Designing a nanobody against RsfS

The target is RsfS, a bacterial ribosomal silencing factor that keeps the ribosomal subunits from joining. The site considered here spans several strands, neighbouring loops and a helical stretch near the C-terminus.

Target sequence: MEKIVFLGNAKFLSDQVKIQKIIKKLMDKKAKDIVIIDLRNFNHITDFFIICTCESSNHRKAVIESLEEEMKNLNISILFSDFNPLSQWNVLDLDDVIVHVFEEEARRFYDIEGLWSDAPQIKISENL

Starting nanobody: DVQLQESGGGLVQAGGSLRLSCAASGSISDFILVGWWRQAPGKEREFVARIINKRSIKLADSVKGRFTISIDSAENTLALQMNRLKPEDTAVYYCFAKGYNSYWGQGTQVTVSS

Predicted starting complex, target first:
């Protein structure tokens, strides 16, 4: 698995490991268009958003459940997790990292990437 | 151009409660992130509580179990219910909202006496 390195400071070494585990799981579950938004300089709201696209409600469910299991295995606390089959947007809040799992139409509509355009963003290649 | 206005601050005895409200001139539901920060004299502004996507709540460790954050969509307000207040909670409390731009309120003073 390719290492994702955020420039700037050593405080975020544990964040890097958590983010790498999340990204690997998302790729293993075939989530698409994975983006990391670095929010560390934005009033300590959270450290990172991770955004991805799934093709169906069943796909989003599989991704969320797999991430929940992985976080449990790593003893990482989950502050909030939702799955609603009628929703096109689900959230997994891991305190310092928030994972947004979308269907394509909802992702374009809410445009979190545009709302945070001033923050550094990293697009993850699916075949590396 | 959204304006945020806090209210509900004041002087309260330790162990007491206060409810802060933040009114927005635009729809508070349109912001992806809303929250409360506070600043005590001589200290940096610190995180208290936030809501992301109207669903994901985080509170600072120092206020967990004592404070509750909520959105009232009908009143178009962000609220902070503060229970079991301590002198260490004394600060100016600021409402914050993030959409395409970031907005801060003017702040409301909370003073907790022993």
């Amino acid at each position: 698995m390719e290492k994702i390195v955020f420039l700037g400071n050593a405080k975020f070494l544990s964040d890097q490991v958590k983010i790498q585990k999340i990204i690997k799981k998302l790729m293993d579950k075939k989530a698409k268009d994975i983006v990391i938004i670095d929010l560390r300089n934005f009033n300590h709201i959270t450290d990172f958003f991770i955004i991805c696209t799934c093709e169906s409600s069943n796909h989003r469910k599989a991704v969320i459940e797999s991430l929940e299991e992985e976080m449990k295995n790593l003893n990482i606390s989950i502050l909030f997790s939702d799955f609603n089959p009628l929703s096109q947007w689900n959230v997994l809040d891991l305190d310092d990292v928030i994972v947004h799992v979308f269907e394509e139409e909802a992702r374009r509509f809410y445009d979190i990437e545009g709302l945070w355009s001033d923050a550094p963003q990293i697009k993850i290649s699916e075949n590396l | 151009d959204v304006q945020l206005q806090e209210s509900g601050g004041g002087l309260v005895q330790a162990g007491g409660s206060l409810r802060l409200s933040c009114a927005a001139s635009g729809s508070i539901s349109d912001f992806i992130l809303v929250g409360w920060w506070r600043q005590a004299p001589g200290k940096e502004r610190e995180f208290v509580a936030r809501i992301i996507n109207k669903r994901s709540i985080k509170l600072a460790d120092s206020v967990k179990g004592r404070f509750t954050i909520s959105i009232d969509s009908a009143e178009n307000t962000l609220a902070l219910q503060m229970n079991r207040l301590k002198p260490e909670d004394t600060a100016v409390y600021y409402c914050f909202a993030k959409g395409y731009n970031s907005y801060w309120g003017q702040g409301t003073q909370v003073t907790v006496s022993s």

All structures and outcomes here come from computation, not measurement, so real binding may differ. Residues are numbered sequentially along each chain, not by an antibody scheme, and every change is in the nanobody. Each design is compared with the reference, the best so far. The first reference is the starting nanobody, which has no reliably modelled position on RsfS.

1. What does R50K + G99R, in CDR2 and CDR3 respectively, do? Prediction: Predicted affinity is lower. One change swaps basic side chains and the other adds a positive charge, but neither version docks convincingly, so contacts cannot explain the drop.

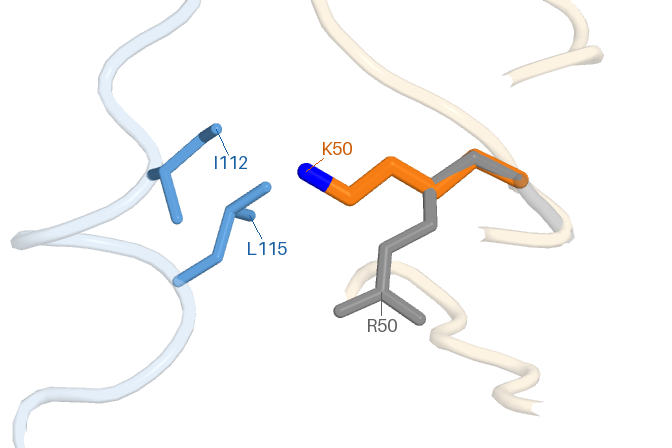
R50K near target Ile112 and Leu115, with the old binder laid onto the new pose (in close-ups, old side chains are gray, new ones orange and target residues blue). Here and below, any dashes link polar atoms that lie close in one sampled model; a bond that most other predictions lack is treated as absent in the text.

2. How does I32T + S56T, placing threonines in CDR1 and CDR2, compare? Prediction: Again predicted affinity is lower. The binding position remains uncertain, leaving no contacts to interpret, and the starting nanobody stays the reference.

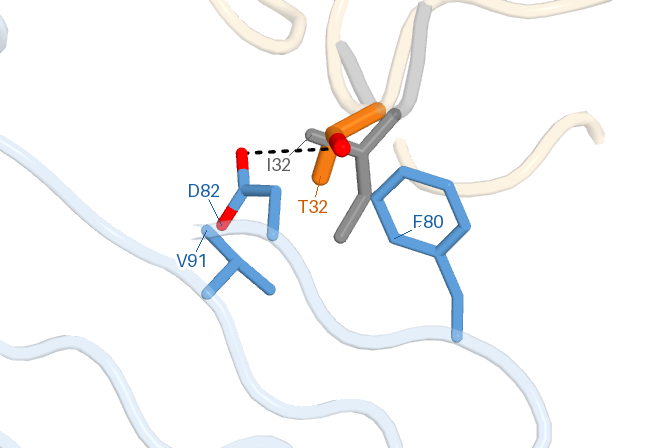
I32T near target Phe80, Asp82 and Val91, with the old binder laid onto the new pose.

3. What follows from L33I + K98R, in CDR1 and CDR3? Prediction: Predicted affinity is higher, and this becomes the reference. A defined pose appears, with Ile33 against target Ile45, while Arg98 lies on target Trp116 and hydrogen-bonds to the backbone of Leu115. Arginine's flat, hydrogen-bonding tip plausibly suits this spot, though either change could be responsible.

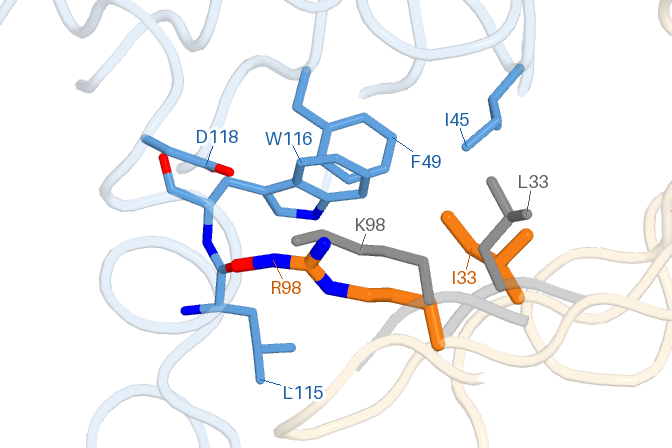
K98R and L33I with target Ile45, Phe49, Leu115, Trp116 and Asp118.

4. What about N53A + N101D, in CDR2 and CDR3? Prediction: The pair gives much higher predicted affinity and is carried forward. Asn53 rests on target Val91, whereas Ala53 meets Trp89. The binder's Arg55 gains a hydrogen bond to that tryptophan's backbone, although its Ile32 leaves target Ile112. A smaller residue may let CDR2 settle closer. Position 101 makes no lasting contact before or after, but its contribution cannot be excluded.

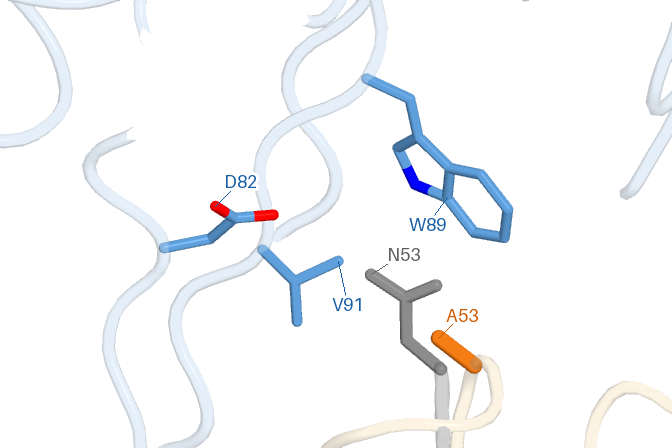
N53A with target Asp82, Trp89 and Val91.

5. How does the conservative pair I52V + R98K fare? Prediction: Predicted affinity is much lower, with no dependable pose. In the reference, Ile52 touches target Phe49 and Ile98, and the binder's Arg98 has added a salt bridge with target Asp118. Lysine keeps the charge but may not reproduce arginine's other contacts.

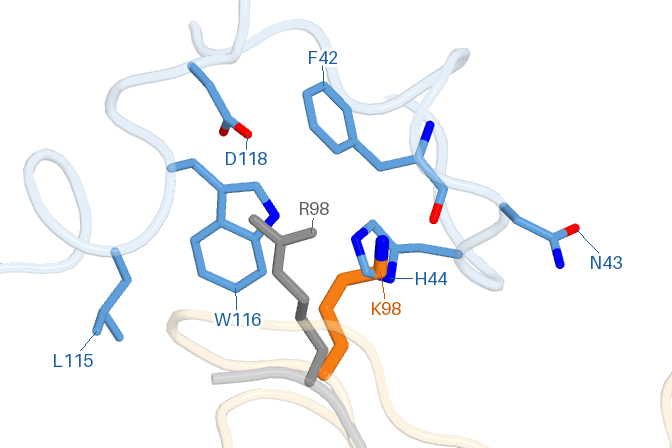
R98K laid onto the earlier pose, with target Leu115, Trp116 and Asp118.

6. What happens with I32F + I33L + R98K? Prediction: This design also has much lower predicted affinity and no settled position. The reference's Ile32 touches target Phe49 and Leu115, and its Ile33 touches Ile45, Phe49 and Trp116. Reshaping this hydrophobic contact while removing Arg98 may disturb too much at once.

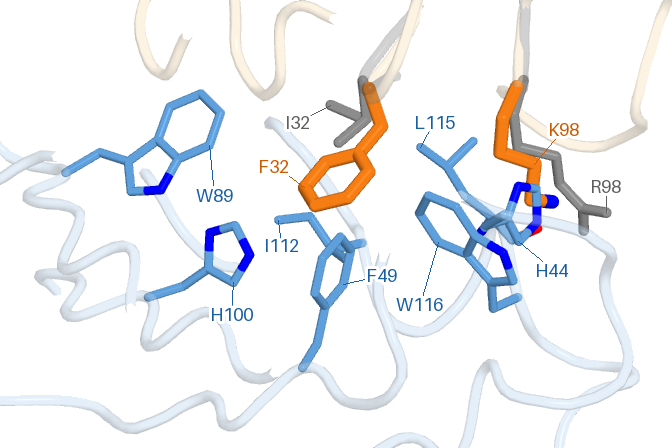
I32F and R98K laid onto the earlier pose, with target Phe49, Trp89, Leu115 and Trp116.

7. Within CDR3, what does R98H + G99S do? Prediction: Predicted affinity is much lower. His98 still lies on target Trp116, and Ser99 touches Leu115 more fully than glycine does. However, the hydrogen bond to Leu115 and the bridge to Asp118 disappear, suggesting that packing alone does not replace arginine in this pose.

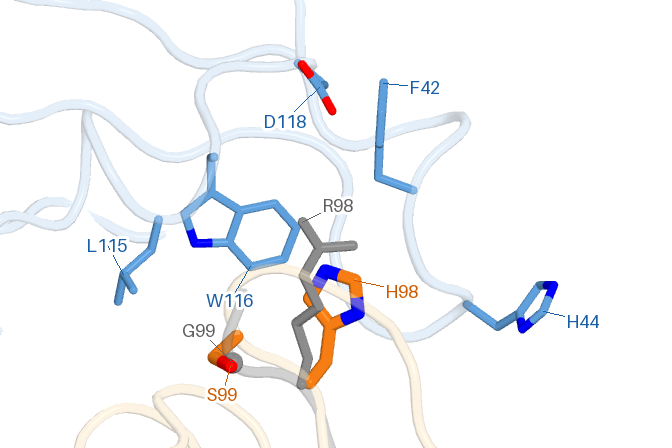
R98H and G99S with target Leu115, Trp116 and Asp118.

8. Within CDR2, what does S56D + K58R do? Prediction: The result is lower predicted affinity. Ser56 hydrogen-bonds to target Asp93, whereas Asp56 puts a probably repulsive negative charge beside it. Arg58 keeps lysine's salt bridge with target Asp95 and bonds to its backbone, but loses Leu79. Elsewhere, the binder's Tyr100 gains a hydrogen bond to target Asp111, and Ile52 leaves target Ile98.

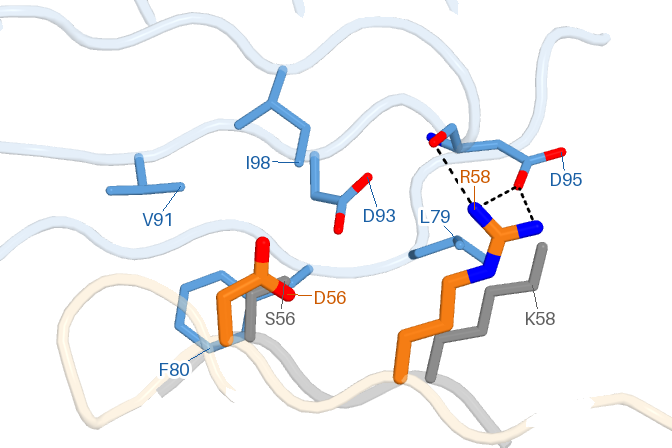
S56D and K58R with target Leu79, Phe80, Asp93 and Asp95.

9. How does R50L + R98K + Y100N compare? Prediction: Predicted affinity is about the same, and the reference stays. The pose differs, however. Leu50 only grazes target Ile112 and Leu115, where Arg50 meets Ile45 and Asp93. Lys98 moves to target Asp82 and Trp89, and position 100 trades Gly114 and Leu115 for a backbone hydrogen bond with Asn84. The tie therefore says little about lysine in the reference pose.

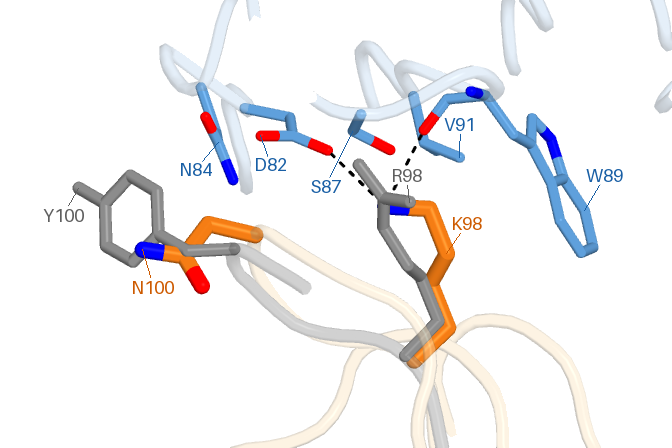
R98K and Y100N near target Asp82, Asn84 and Trp89, with the old binder laid onto the new pose.

10. What comes of R55F + F96W, in CDR2 and CDR3? Prediction: Predicted affinity is lower. Phe55 keeps contact with target Phe80 but cannot make arginine's salt bridge to Asp82 or its hydrogen bond to Trp89. Trp96 packs against target Asn43 and Ile45, where phenylalanine just brushes Asn43. That gain apparently fails to offset the losses, which include the Arg98 salt bridge.

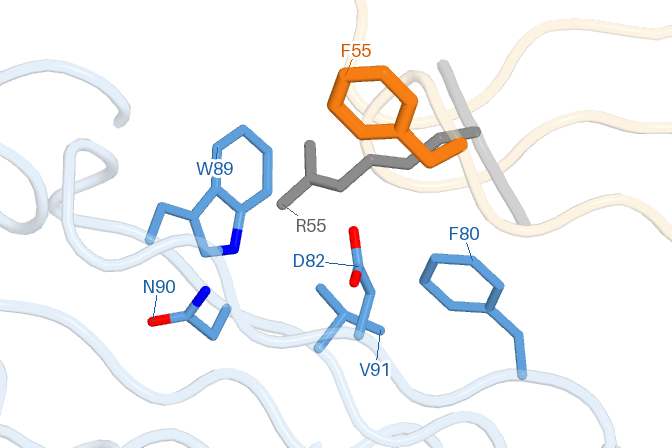
R55F with target Phe80, Asp82 and Trp89.

11. What does R50M + R55Y do to CDR2? Prediction: Much lower predicted affinity results, and the pose becomes unreliable. The replaced arginines pair with target Asp93 and Asp82 respectively, so neutral side chains probably match this acidic surface poorly.

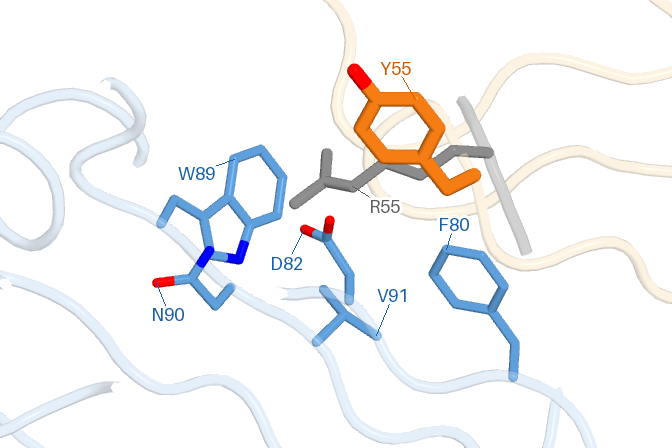
R55Y with target Phe80, Asp82, Trp89 and Val91.

12. And R50Y + R55F, with rings at both positions? Prediction: Predicted affinity is again much lower, without a trustworthy pose. Neither ring can form a salt bridge, which supports the same inference about charge.

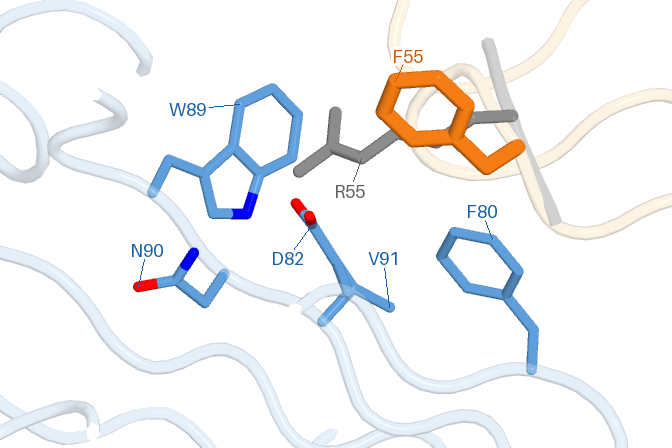
R55F with target Phe80, Asp82, Asn90 and Val91.

13. How does I32D + I52V + K54G, across CDR1 and CDR2, fare? Prediction: Predicted affinity is higher, making this the reference. Asp32 keeps contact with target Phe49 and exchanges packing on Leu115 for a hydrogen bond to Trp116. Val52 retains Phe49 and Ile98, while position 54 has no persistent contact either way. The new bond may help, but no change is isolated. Valine's acceptance here points toward R98K as the problem in design 5.

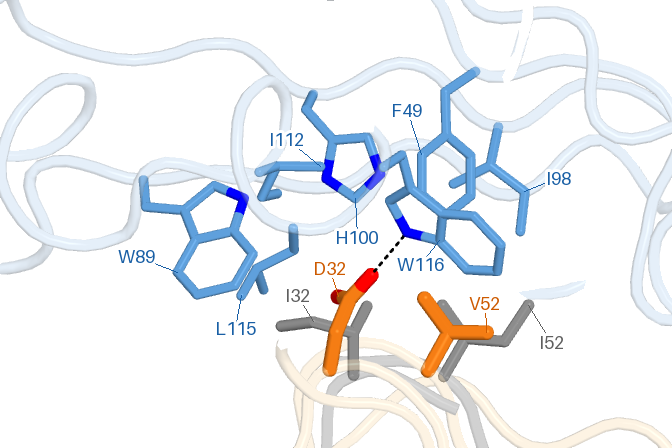
I32D and I52V with target Phe49, Ile98, Leu115 and Trp116.

14. What is the effect of R55T + R98L? Prediction: Predicted affinity is much lower, and no clear pose remains. Threonine and leucine are shorter and neutral, so they presumably cannot replace the arginines' links to target Asp82 and Asp118.

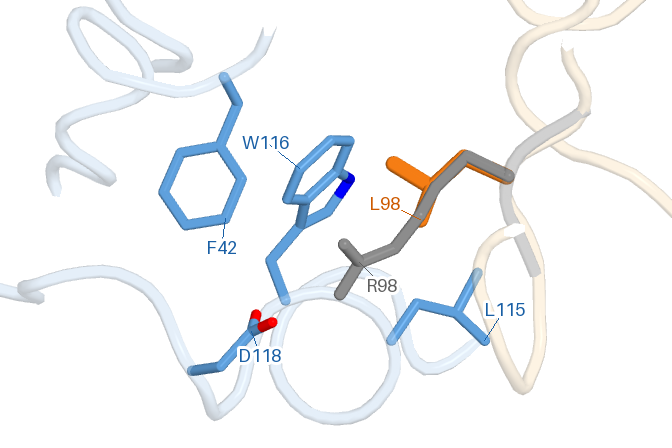
R98L laid onto the earlier pose, with target Leu115, Trp116 and Asp118.

15. What does I33V alone do in CDR1? Prediction: This change gives higher predicted affinity and is kept. Val33 holds on to target Ile45 but gives up Trp116, while the binder's Arg50 switches from packing on Ile45 to hydrogen-bonding with its backbone. The smaller side chain may make room for that adjustment.

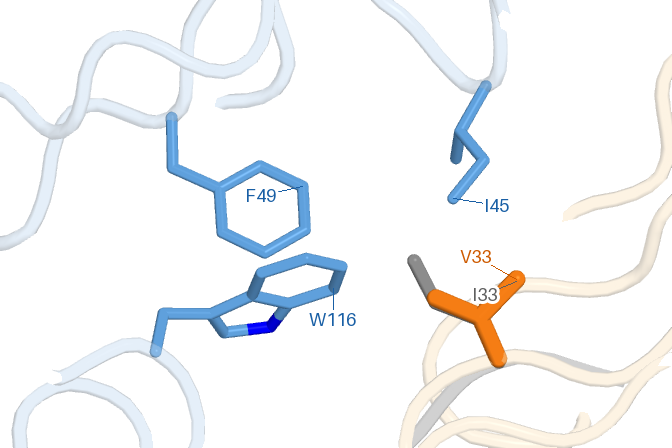
I33V with target Ile45, Phe49 and Trp116.

16. What does S56R alone do in CDR2? Prediction: Predicted affinity is much lower. Arg56 replaces serine's hydrogen bond to target Asp93 with a salt bridge and reaches Val91. But the binder's Arg50 loses its own bridge to Asp93, and framework Trp37 loses target Asn43. Despite added contacts with target Trp116 and His44, the long side chain seems to displace more valuable interactions.

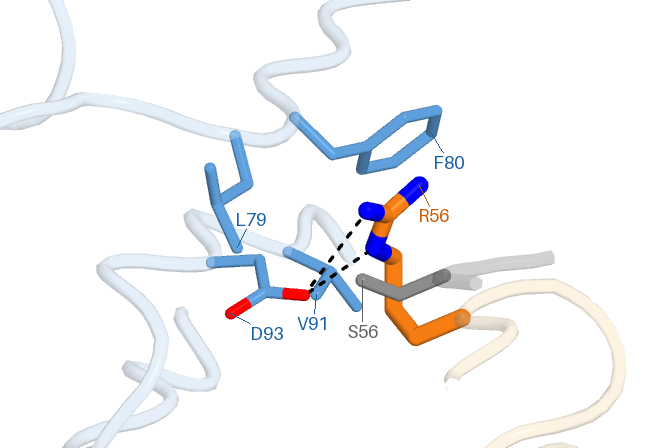
S56R with target Phe80, Val91 and Asp93.

17. How does D32F + S56F compare? Prediction: The design has much lower predicted affinity. Phe32 touches target Phe49, Trp89, Ile112 and Leu115, and Phe56 touches Phe80, Asp82 and Val91. Yet the hydrogen bonds to Trp116 and Asp93 vanish, the binder's Val52 loses its packing, and Arg55 leaves Phe80. The bulky rings may prop CDR2 out of place.

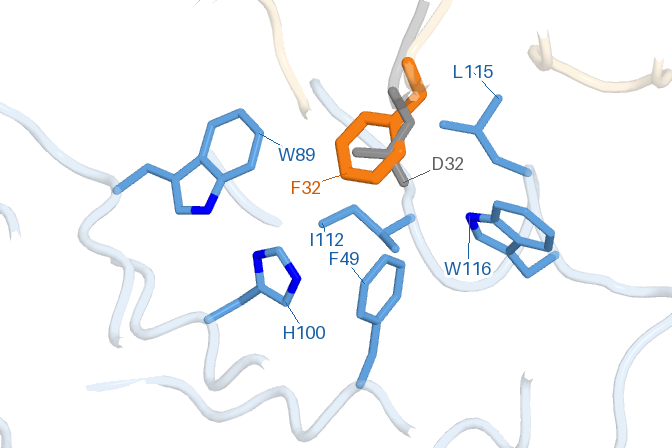
D32F with target Phe49, Trp89, Ile112, Leu115 and Trp116.

The best overall is design 15, with a confidently modelled interface and much higher predicted affinity than the start. It carries I32D + L33V + I52V + N53A + K54G + K98R + N101D.

Final nanobody: DVQLQESGGGLVQAGGSLRLSCAASGSISDFDVVGWWRQAPGKEREFVARIVAGRSIKLADSVKGRFTISIDSAENTLALQMNRLKPEDTAVYYCFARGYDSYWGQGTQVTVSS

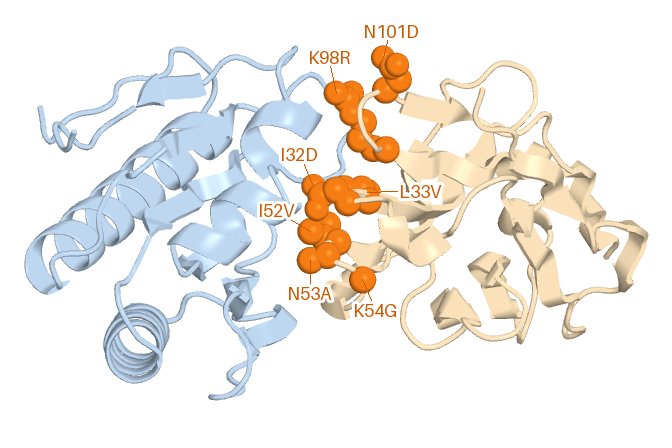
The final complex, with the target pale blue, the binder pale orange and side chains that differ from the start as orange spheres.

The predictions favor a binder that meets the target's aspartates with well-placed positive charges: Arg50 for Asp93, Arg55 for Asp82, Lys58 for Asp95 and Arg98 for Asp118. The arginines also hydrogen-bond to the target's backbone, and Arg98 rests on Trp116.

Between these, the predictions favor compact side chains. Val33 sits on target Ile45, Val52 on Phe49 and Ile98, and Ala53 on Trp89, while Asp32 and Ser56 hydrogen-bond to Trp116 and Asp93. Of these, only positions 33 and 56 are tested alone. The binder's aromatic Trp37, Phe96 and Trp104 cover the target loop around Asn43 and Ile45, and Tyr100 meets Asp111, Gly114 and Leu115.

In this pose, the predictions argue against replacing the arginines at 50, 55 and 98, placing a large or acidic residue at 56, or adding aromatic bulk at 32 when it costs the contacts already in place.